Target, peptide deformylase from Candidatus Buchananbacteria: MVTALPLKIHPDPILHQTSRPLTAAEVTSPTIARLILDIEKTMKEHQGIGLAAVQVGQLVRLVLIATKDGSLALLNPAITSYSWKKETGEEGCLSIPNTYAQVKRSVRIKVKALDAKGKPLRFSAEGLFARVIQHEVDHTNGILITDRSKAVTTADQPANGRKR

Starting nanobody (VHH), with residues numbered sequentially along the chain: QVQLQESGGGLVQAGGSLRLSCAASGSISSINAMGWYRQAPGKEREFVAGIFSNGFTYYADSVKGRFTISRDNDTVYLQMNSLKPEDTAVYYCAAANRAWSLTGGNMDYWGQGTQVTVSS

A model of the two together, with the target as the first chain:
């Protein structure tokens, strides 16, 4: 049964823990297939652009990215290349409500992962897609946007043109 | 500042179609999300559909398959097909400079709304 899972909310210490890689047996298991569906439902209920398994309490290296072609599951994702060109942009996080941070990210990356069927994936990402992947991979390493930036803003404070 | 102007509302028979438009003007270069929300009398405002600048779209379950959101530069459209009386509401356009979610609390700018009335 596919169900939305409770989000883990900062300062829950699980969010700073490193997620373990999935084993080959786990990648194709019904348990992980179910988890992918549950994370997808959770991300959709929050209308989010990305979600990592640790954010729903599962310490495995699994992230989902919302794309125009549907949800993309990345199992055991690794960023194998970072562009020298970087861009600072505002990021939020479903696990840190009403909080935004200015985060510097590479504008282009190369990614290695497995898909939901265990098939190897290799691709380049740029722009917002690259930013979201870097954000979600950080979650698998226990890194939050508040660890990447000291310039953190809450929803009730003015920030560089933002009106709340 | 960003101004949002909705248009395209009106009265339509059940089963009919309408196309809403939302034109954004002002300081629009940093908008990464736009969406449509609606509020029926006596109900809370609810999410209808939204689009991030990278093309990701979300739809409320109640409209999935019937409504399509699209974007052309600084204008966002909502194509509403197979309209039902329960779709009757004021439809609001909203936008955010940098949103990680399309929930209404993440939207920075709101239009004044356009009425959609679906008669049985």
């Amino acid at each position: 049964m596919v169900t939305a899972l409770p989000l883990k909310i900062h300062p829950d210490p699980i969010l700073h823990q490193t997620s373990r890689p999935l084993t080959a047996a786990e990648v194709t298991s019904p348990t992980i297939a179910r988890l992918i569906l549950d994370i997808e439902k959770t991300m959709k209920e929050h209308q989010g652009i990305g979600l990592a398994a640790v954010q729903v309490g599962q310490l495995v290296r699994l992230v989902l990215i919302a794309t125009k072609d549907g949800s993309l599951a990345l199992l055991n994702p690794a960023i194998t290349s970072y562009s020298w060109k970087k861009e600072t942009g505002e990021e939020g996080c479903l696990s840190i409500p009403n909080t935004y941070a200015q985060v510097k990210r590479s504008v282009r990356i190369k990614v290695k992962a497995l898909d939901a069927k265990g098939k190897p994936l290799r691709f380049s990402a740029e722009g917002l897609f690259a930013r979201v992947i870097q954000h979600e991979v950080d979650h698998t390493n226990g890194i939050l946007i508040t660890d990447r930036s000291k310039a953190v803003t809450t929803a009730d404070q003015p920030a560089n043109g933002r009106k709340r | 500042q960003v101004q949002l102007q909705e248009s395209g509302g009106g009265l339509v028979q059940a089963g009919g179609s309408l196309r809403l438009s939302c034109a954004a003007s002002g300081s629009i270069s940093s908008i990464n999300a736009m969406g449509w929300y609606r509020q029926a009398p006596g109900k809370e405002r609810e999410f209808v559909a939204g689009i991030f600048s990278n093309g990701f779209t979300y739809y409320a379950d109640s409209v999935k398959g019937r409504f399509t959101i699209s974007r052309d530069n600084d204008t966002v459209y909502l194509q509403m097909n197979s309209l039902k009386p329960e779709d009757t509401a004021v439809y609001y356009c909203a936008a955010a400079n940098r949103a990680w979610s399309l929930t209404g609390g993440n939207m920075d700018y709101w239009g004044q709304g356009t009425q959609v009335t679906v008669s049985s």

All structures and binding outcomes described here were computed, and none was measured.

## Mutant 1: A33L

Against the starting design, the first reference, A33L was predicted to make a much poorer binder. A33, in the binder's CDR1, had made no steady contact with the target, and the mutant gave no reliable pose. There was thus no lost contact to account for the drop, and the mutation was dropped.

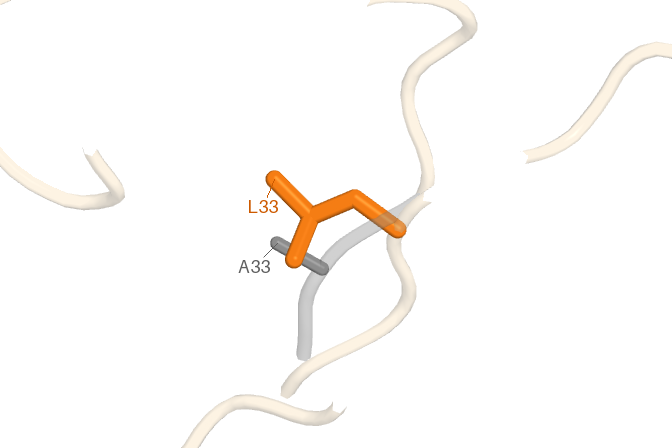
A33L, with no target residue near enough to draw; close-ups show old side chains in gray, new ones in orange and target residues in blue. Only one of the repeated predictions is pictured each time, with dashes for its possible hydrogen bonds; some don't hold up in repeat predictions, and the text doesn't count them.

## Mutant 2: N54M + N97W

N54M + N97W rendered the binder less potent in the prediction. N54 in CDR2 had rested against the target's helical L128, while N97 in CDR3 had no steady partner. Both polar amides became larger hydrophobic groups, but the model could not place the mutant with confidence, and neither change could be blamed alone. Neither was kept.

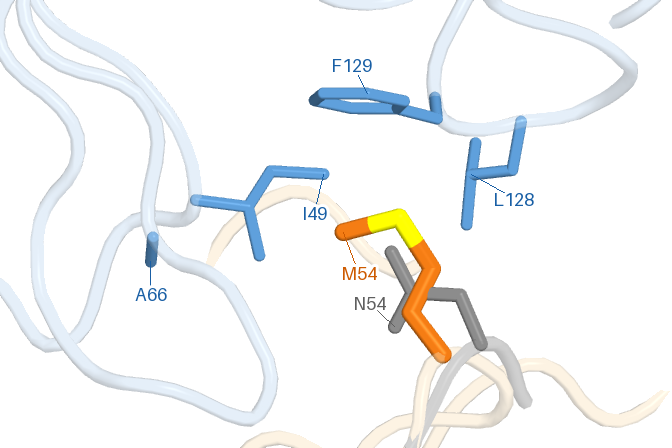
N54M with target residues I49, A66, L128 and F129.

## Mutant 3: N54R + F56L + Y58V + G105N

When N54R + F56L + Y58V + G105N was introduced, predicted binding was greatly weakened. In CDR2, F56 had packed on the target's A66 and T67, and Y58 had covered K44, Q47 and G48, hydrogen-bonding to the G48 backbone. G105 in CDR3 had no steady contact. No dependable pose emerged. Shrinking both aromatics while putting a charge beside target L128 may have undone the CDR2 packing. The reference stood.

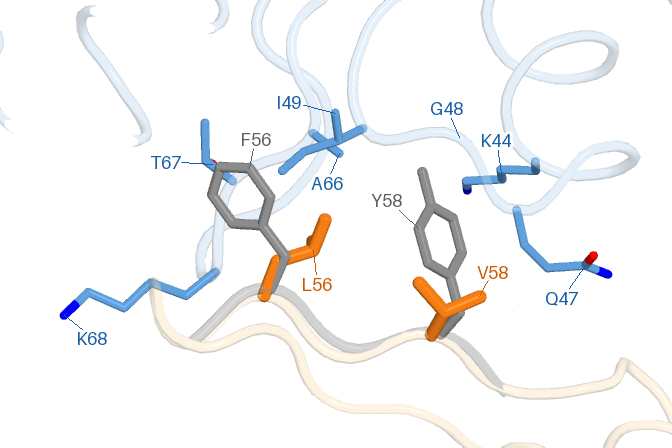
F56L and Y58V, laid onto the earlier design's pose, with target K44, Q47, G48, I49, A66, T67 and K68.

## Mutant 4: D108E

The bottom line on D108E was improved predicted binding. D108 in CDR3 had only grazed the target's K163. The glutamate, one methylene longer, lay near target E90, a like charge that would ordinarily repel it, so the contacts did not explain the gain. This mutant became the reference.

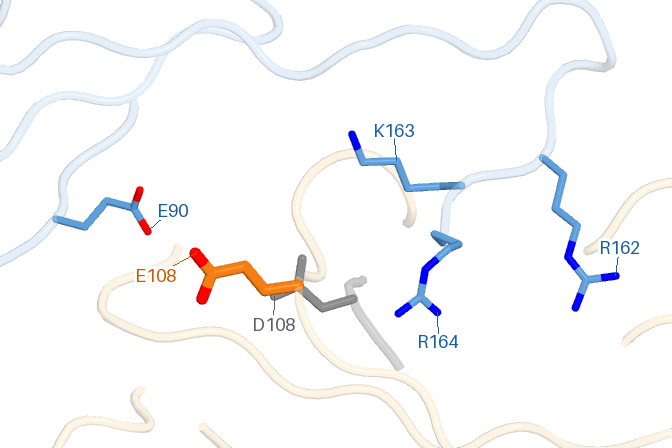
D108E with target E90, R162, K163 and R164.

## Mutant 5: S53R + N54G + Y58D

With S53R + N54G + Y58D, all in CDR2, predicted binding suffered badly. In the reference, S53 had brushed target L128, N54 had hydrogen-bonded to the A66 backbone, and Y58 had still covered K44, Q47 and G48. The mutant's placement was uncertain. Glycine has no side chain for the A66 bond, and a short, charged aspartate is a poor stand-in for a ring's packing surface, so either could have contributed. The set was discarded.

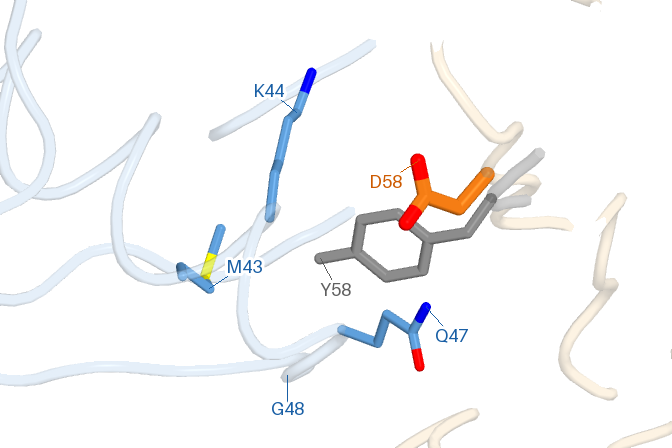
Y58D with target M43, K44, Q47 and G48.

## Mutant 6: E108H

E108H destabilized the modelled complex. Histidine removed the like-charge pairing with target E90 but found no steady contact of its own. Relieving an apparent repulsion did not help, and again the contacts at this position offered no explanation. E108 stayed.

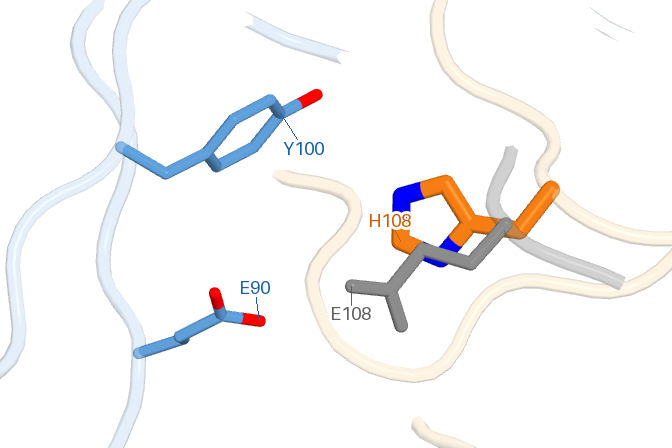
E108H with target E90 and Y100.

## Mutant 7: N54F + M107Y + E108D

Compared with the reference, N54F + M107Y + E108D was predicted to make a better binder. F54 traded the hydrogen bond to the target's A66 backbone for packing on A66, T67 and K68. In CDR3, Y107 hydrogen-bonded to target Q47, where methionine had made no steady contact, and the restored D108 had no steady partner.

The pose shifted. Binder F56 left T67 and gained M43, K44 and S71, while binder F52 lost G48 and W100 lost its backbone hydrogen bond with I49. Broader aromatic packing and the new bond to Q47 plausibly outweighed these losses, though no mutation was isolated. All three were carried forward.

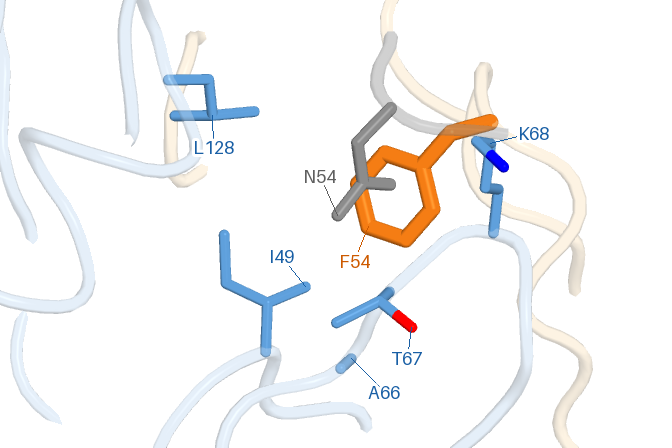
N54F with target I49, A66, T67, K68 and L128.

## Mutant 8: T103V + G104R

T103V + G104R left the binder far less potent in the prediction. T103 in CDR3 had packed on the target's loop residue L94. Valine, similar in shape but lacking the hydroxyl, only skimmed H46 and L94, and arginine, replacing a glycine with no steady contact, just reached H46. Binder F54 also lost target K68, and L102 lost Q47. The pair may have disturbed the shape of CDR3, and it was not kept.

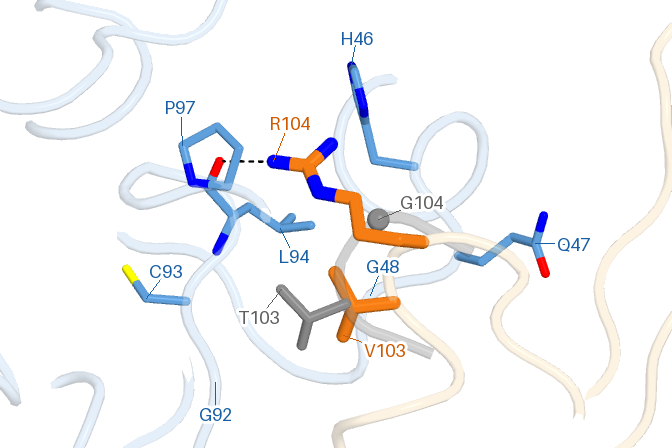
T103V and G104R with target H46, Q47, G48, G92, C93, L94 and P97.

## Mutant 9: F56L + W100N + L102T

Introducing F56L + W100N + L102T weakened predicted binding sharply. The binder's W100, in CDR3, had packed among target I49, E91, G92, R131, V132 and H135 and hydrogen-bonded to the E90 backbone. Asparagine made only glancing contact with target I49 and Y100. L56 likewise kept none of the phenylalanine's firm packing. T102 left Q47 for C93 and L94, bonding to the L94 backbone.

In the shifted pose, new contacts such as a backbone bond from binder A99 to target E90 did not compensate. Losing two large rings was the likeliest cause, and the reference was retained.

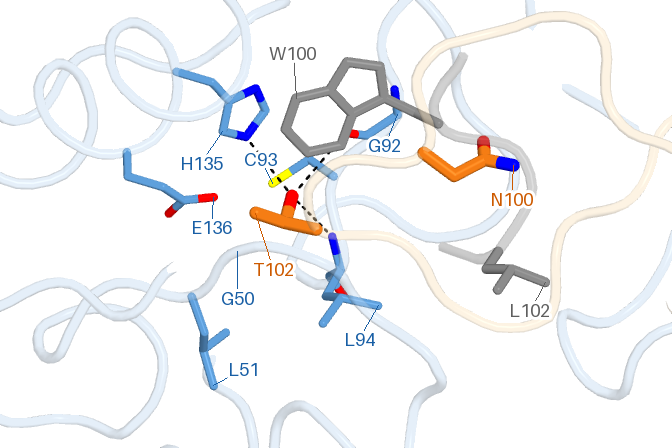
W100N and L102T with target G50, L51, G92, C93, L94, H135 and E136.

## Mutant 10: F56L + L102I + T103I + G105S

The net result of F56L + L102I + T103I + G105S was much poorer predicted binding. F56 had spanned target M43, K44, A66, G70 and S71, L102 had lain on Q47 and T103 on L94, and G105 had no steady partner. The model found no convincing pose. Binder W100 was intact this time, so it was evidently not sufficient alone. F56L was a recurring suspect, but had never been tried singly. Nothing was carried forward.

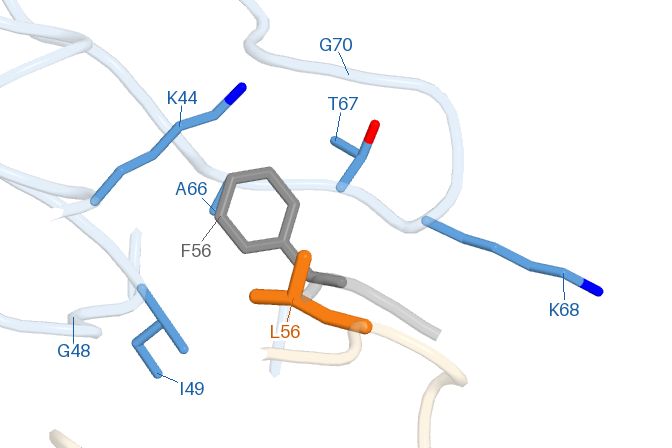
F56L with target K44, G48, I49, A66, T67, K68 and G70.

## Mutant 11: Y58L + R98Y + S101G + T103I

With Y58L + R98Y + S101G + T103I, predicted binding suffered heavily. Binder R98 in CDR3 had packed on target E90 and Y100 and formed a salt bridge with E90, which a neutral tyrosine cannot do. The other mutations replaced Y58 at target K44, Q47 and G48, S101 at the edge of target Y100, and T103 at L94. Without a trustworthy pose, the lost bridge remained only one possible cause. The reference was unchanged.

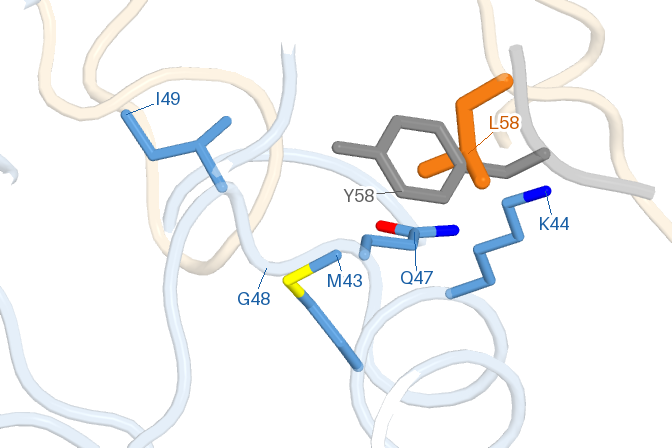
Y58L with target M43, K44, Q47, G48 and I49.

## Mutant 12: N32A + Y58L + S101A + G105N

N32A + Y58L + S101A + G105N stabilized the modelled complex. L58 kept the packing on target K44 and Q47 but gave up G48 and its hydrogen bond, suggesting that a sizeable hydrophobic side chain could suffice here. A101 lightly touched target C93, L94 and Y100. Positions 32 (CDR1) and 105 had no steady contact before or after.

Elsewhere, binder F54 exchanged K68 for I49, F56 exchanged M43 and S71 for T67, and W100 gained L128. Better seating of the rings on hydrophobic residues may have helped, but no single mutation could be credited. All four entered the reference.

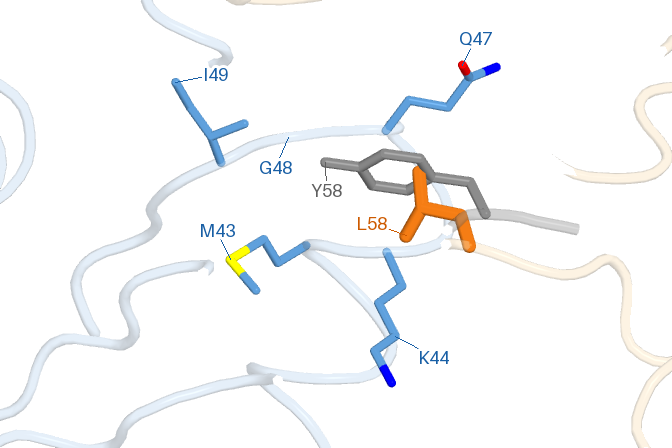
Y58L with target M43, K44, Q47, G48 and I49.

## Mutant 13: F52M + A99V + L102Y + T103S

Against the reference, F52M + A99V + L102Y + T103S was predicted to make a poorer binder. F52 in CDR2 had packed on target I49, whereas methionine only brushed Q47 and I49. The CDR3 residues all went from marginal contact to packing: V99 on target I49 and L128, Y102 on P97, N98, Y100 and A155, and S103 on P97.

Binder W100 gained a backbone hydrogen bond to target Y100 but lost L128. The added contacts perhaps mattered less than the loosened hold of positions 52 and 100. The set was dropped.

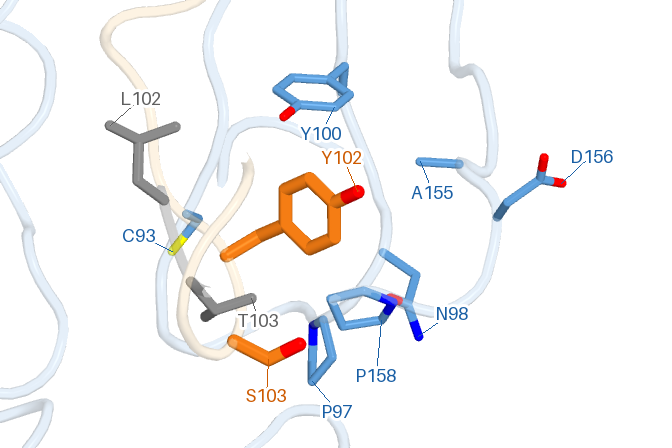
L102Y and T103S, with the old binder laid onto the new pose, beside target C93, P97, N98, Y100, A155, D156 and P158.

## Mutant 14: G55P

G55P rendered the binder much less potent in the prediction, and left it without a reliable pose. G55 had scarcely touched target K68, but it sat in CDR2 between F54 and F56. Glycine allows backbone angles that proline forbids, so the mutation probably distorted the turn presenting both rings. G55 was retained.

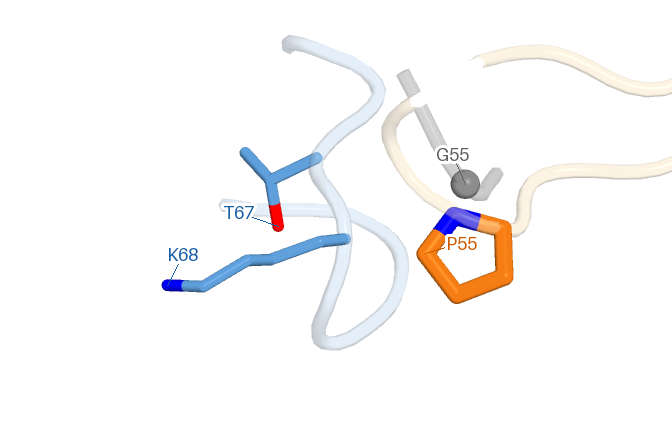
G55P with target T67 and K68.

## Mutant 15: N97R

When N97R was introduced into the reference, predicted binding was essentially unchanged. Neither asparagine nor arginine at this CDR3 position made steady contact with the target, consistent with the added charge having no partner there. The mutation was not adopted.

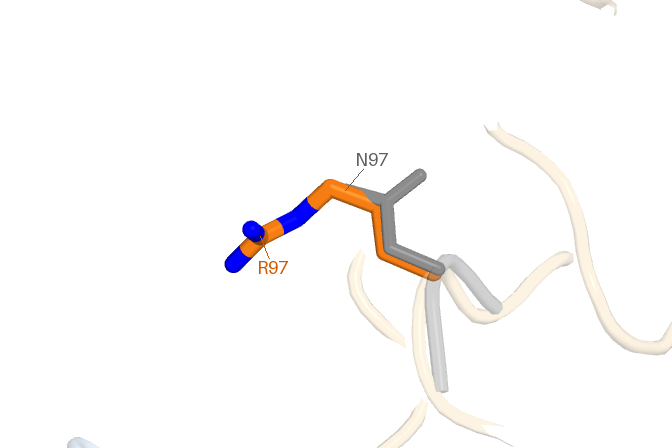
N97R, with no target residue near enough to draw.

## Mutant 16: A33L + N97R

The bottom line on A33L + N97R was improved predicted binding. L33 just reached target Q47, which alanine had not steadily touched, and R97 again had no steady partner. The pose shifted: binder L102 gained packing on target G92 and N98, and binder W100 gained a backbone hydrogen bond to target Y100.

Since N97R alone had been neutral, the gain appeared to need L33, alone or with R97, perhaps acting through the position of CDR3. A33L had been very damaging in the starting design, so its effect depended on the surrounding sequence. Both mutations were kept.

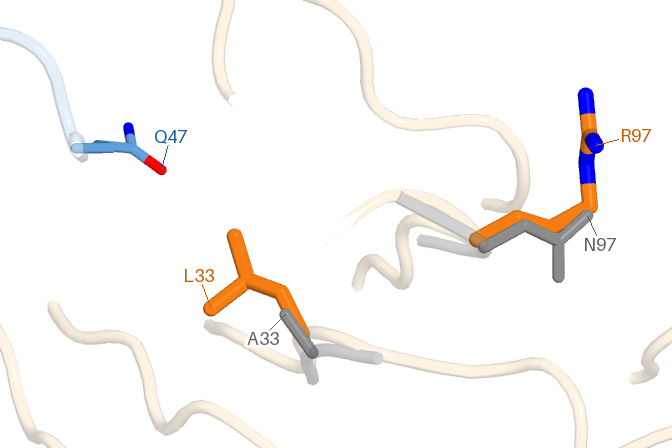
A33L and N97R with target Q47.

## The resulting design

Mutant 16 was the best design overall, with a confidently modelled interface and far better predicted binding than the start. It carried N32A + A33L + N54F + Y58L + N97R + S101A + G105N + M107Y, with position 108 back at aspartate.

Final sequence: QVQLQESGGGLVQAGGSLRLSCAASGSISSIALMGWYRQAPGKEREFVAGIFSFGFTLYADSVKGRFTISRDNDTVYLQMNSLKPEDTAVYYCAAARRAWALTGNNYDYWGQGTQVTVSS

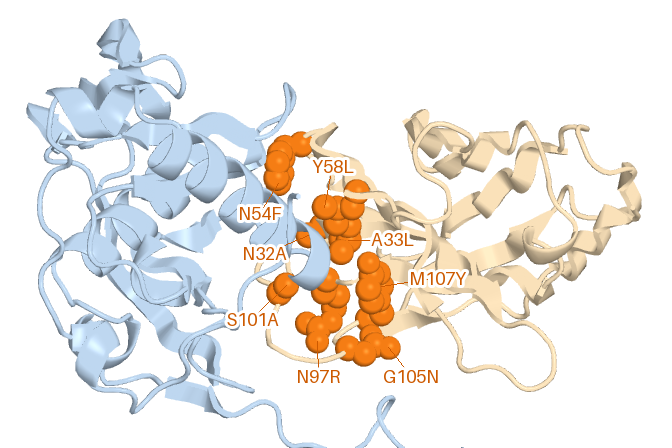
The whole final complex, with the target pale blue, the binder pale orange and side chains differing from the start as orange spheres.

## What the predictions favored

The predictions favored a hydrophobic, largely aromatic CDR2: F52 on target I49, F54 on I49, A66, T67 and L128, and F56 on M43, K44, A66, T67 and G70, with glycine at binder position 55. At position 58, leucine or tyrosine served to cover target K44 and Q47.

In CDR3, they favored a large ring at W100, set between the target's I49, E91 and G92 and its helical L128, R131, V132 and H135, with a positive R98 bridging to E90. L102 packed on target G92, N98, T99 and Y100, and T103 hydrogen-bonded to the L94 backbone. Target Q47 took hydrogen bonds from binder Y107 and framework Y37, and packing from F47 and A101. Framework D61 formed a salt bridge with target K41, though it also lay near the like-charged E45.

The predictions disfavored proline at binder position 55 and, compared with glutamate, histidine at 108. Every mutant that replaced F52, F56, R98, W100, L102 or T103 also fared worse, although those changes always came in combination, so the case for each residue remained an inference.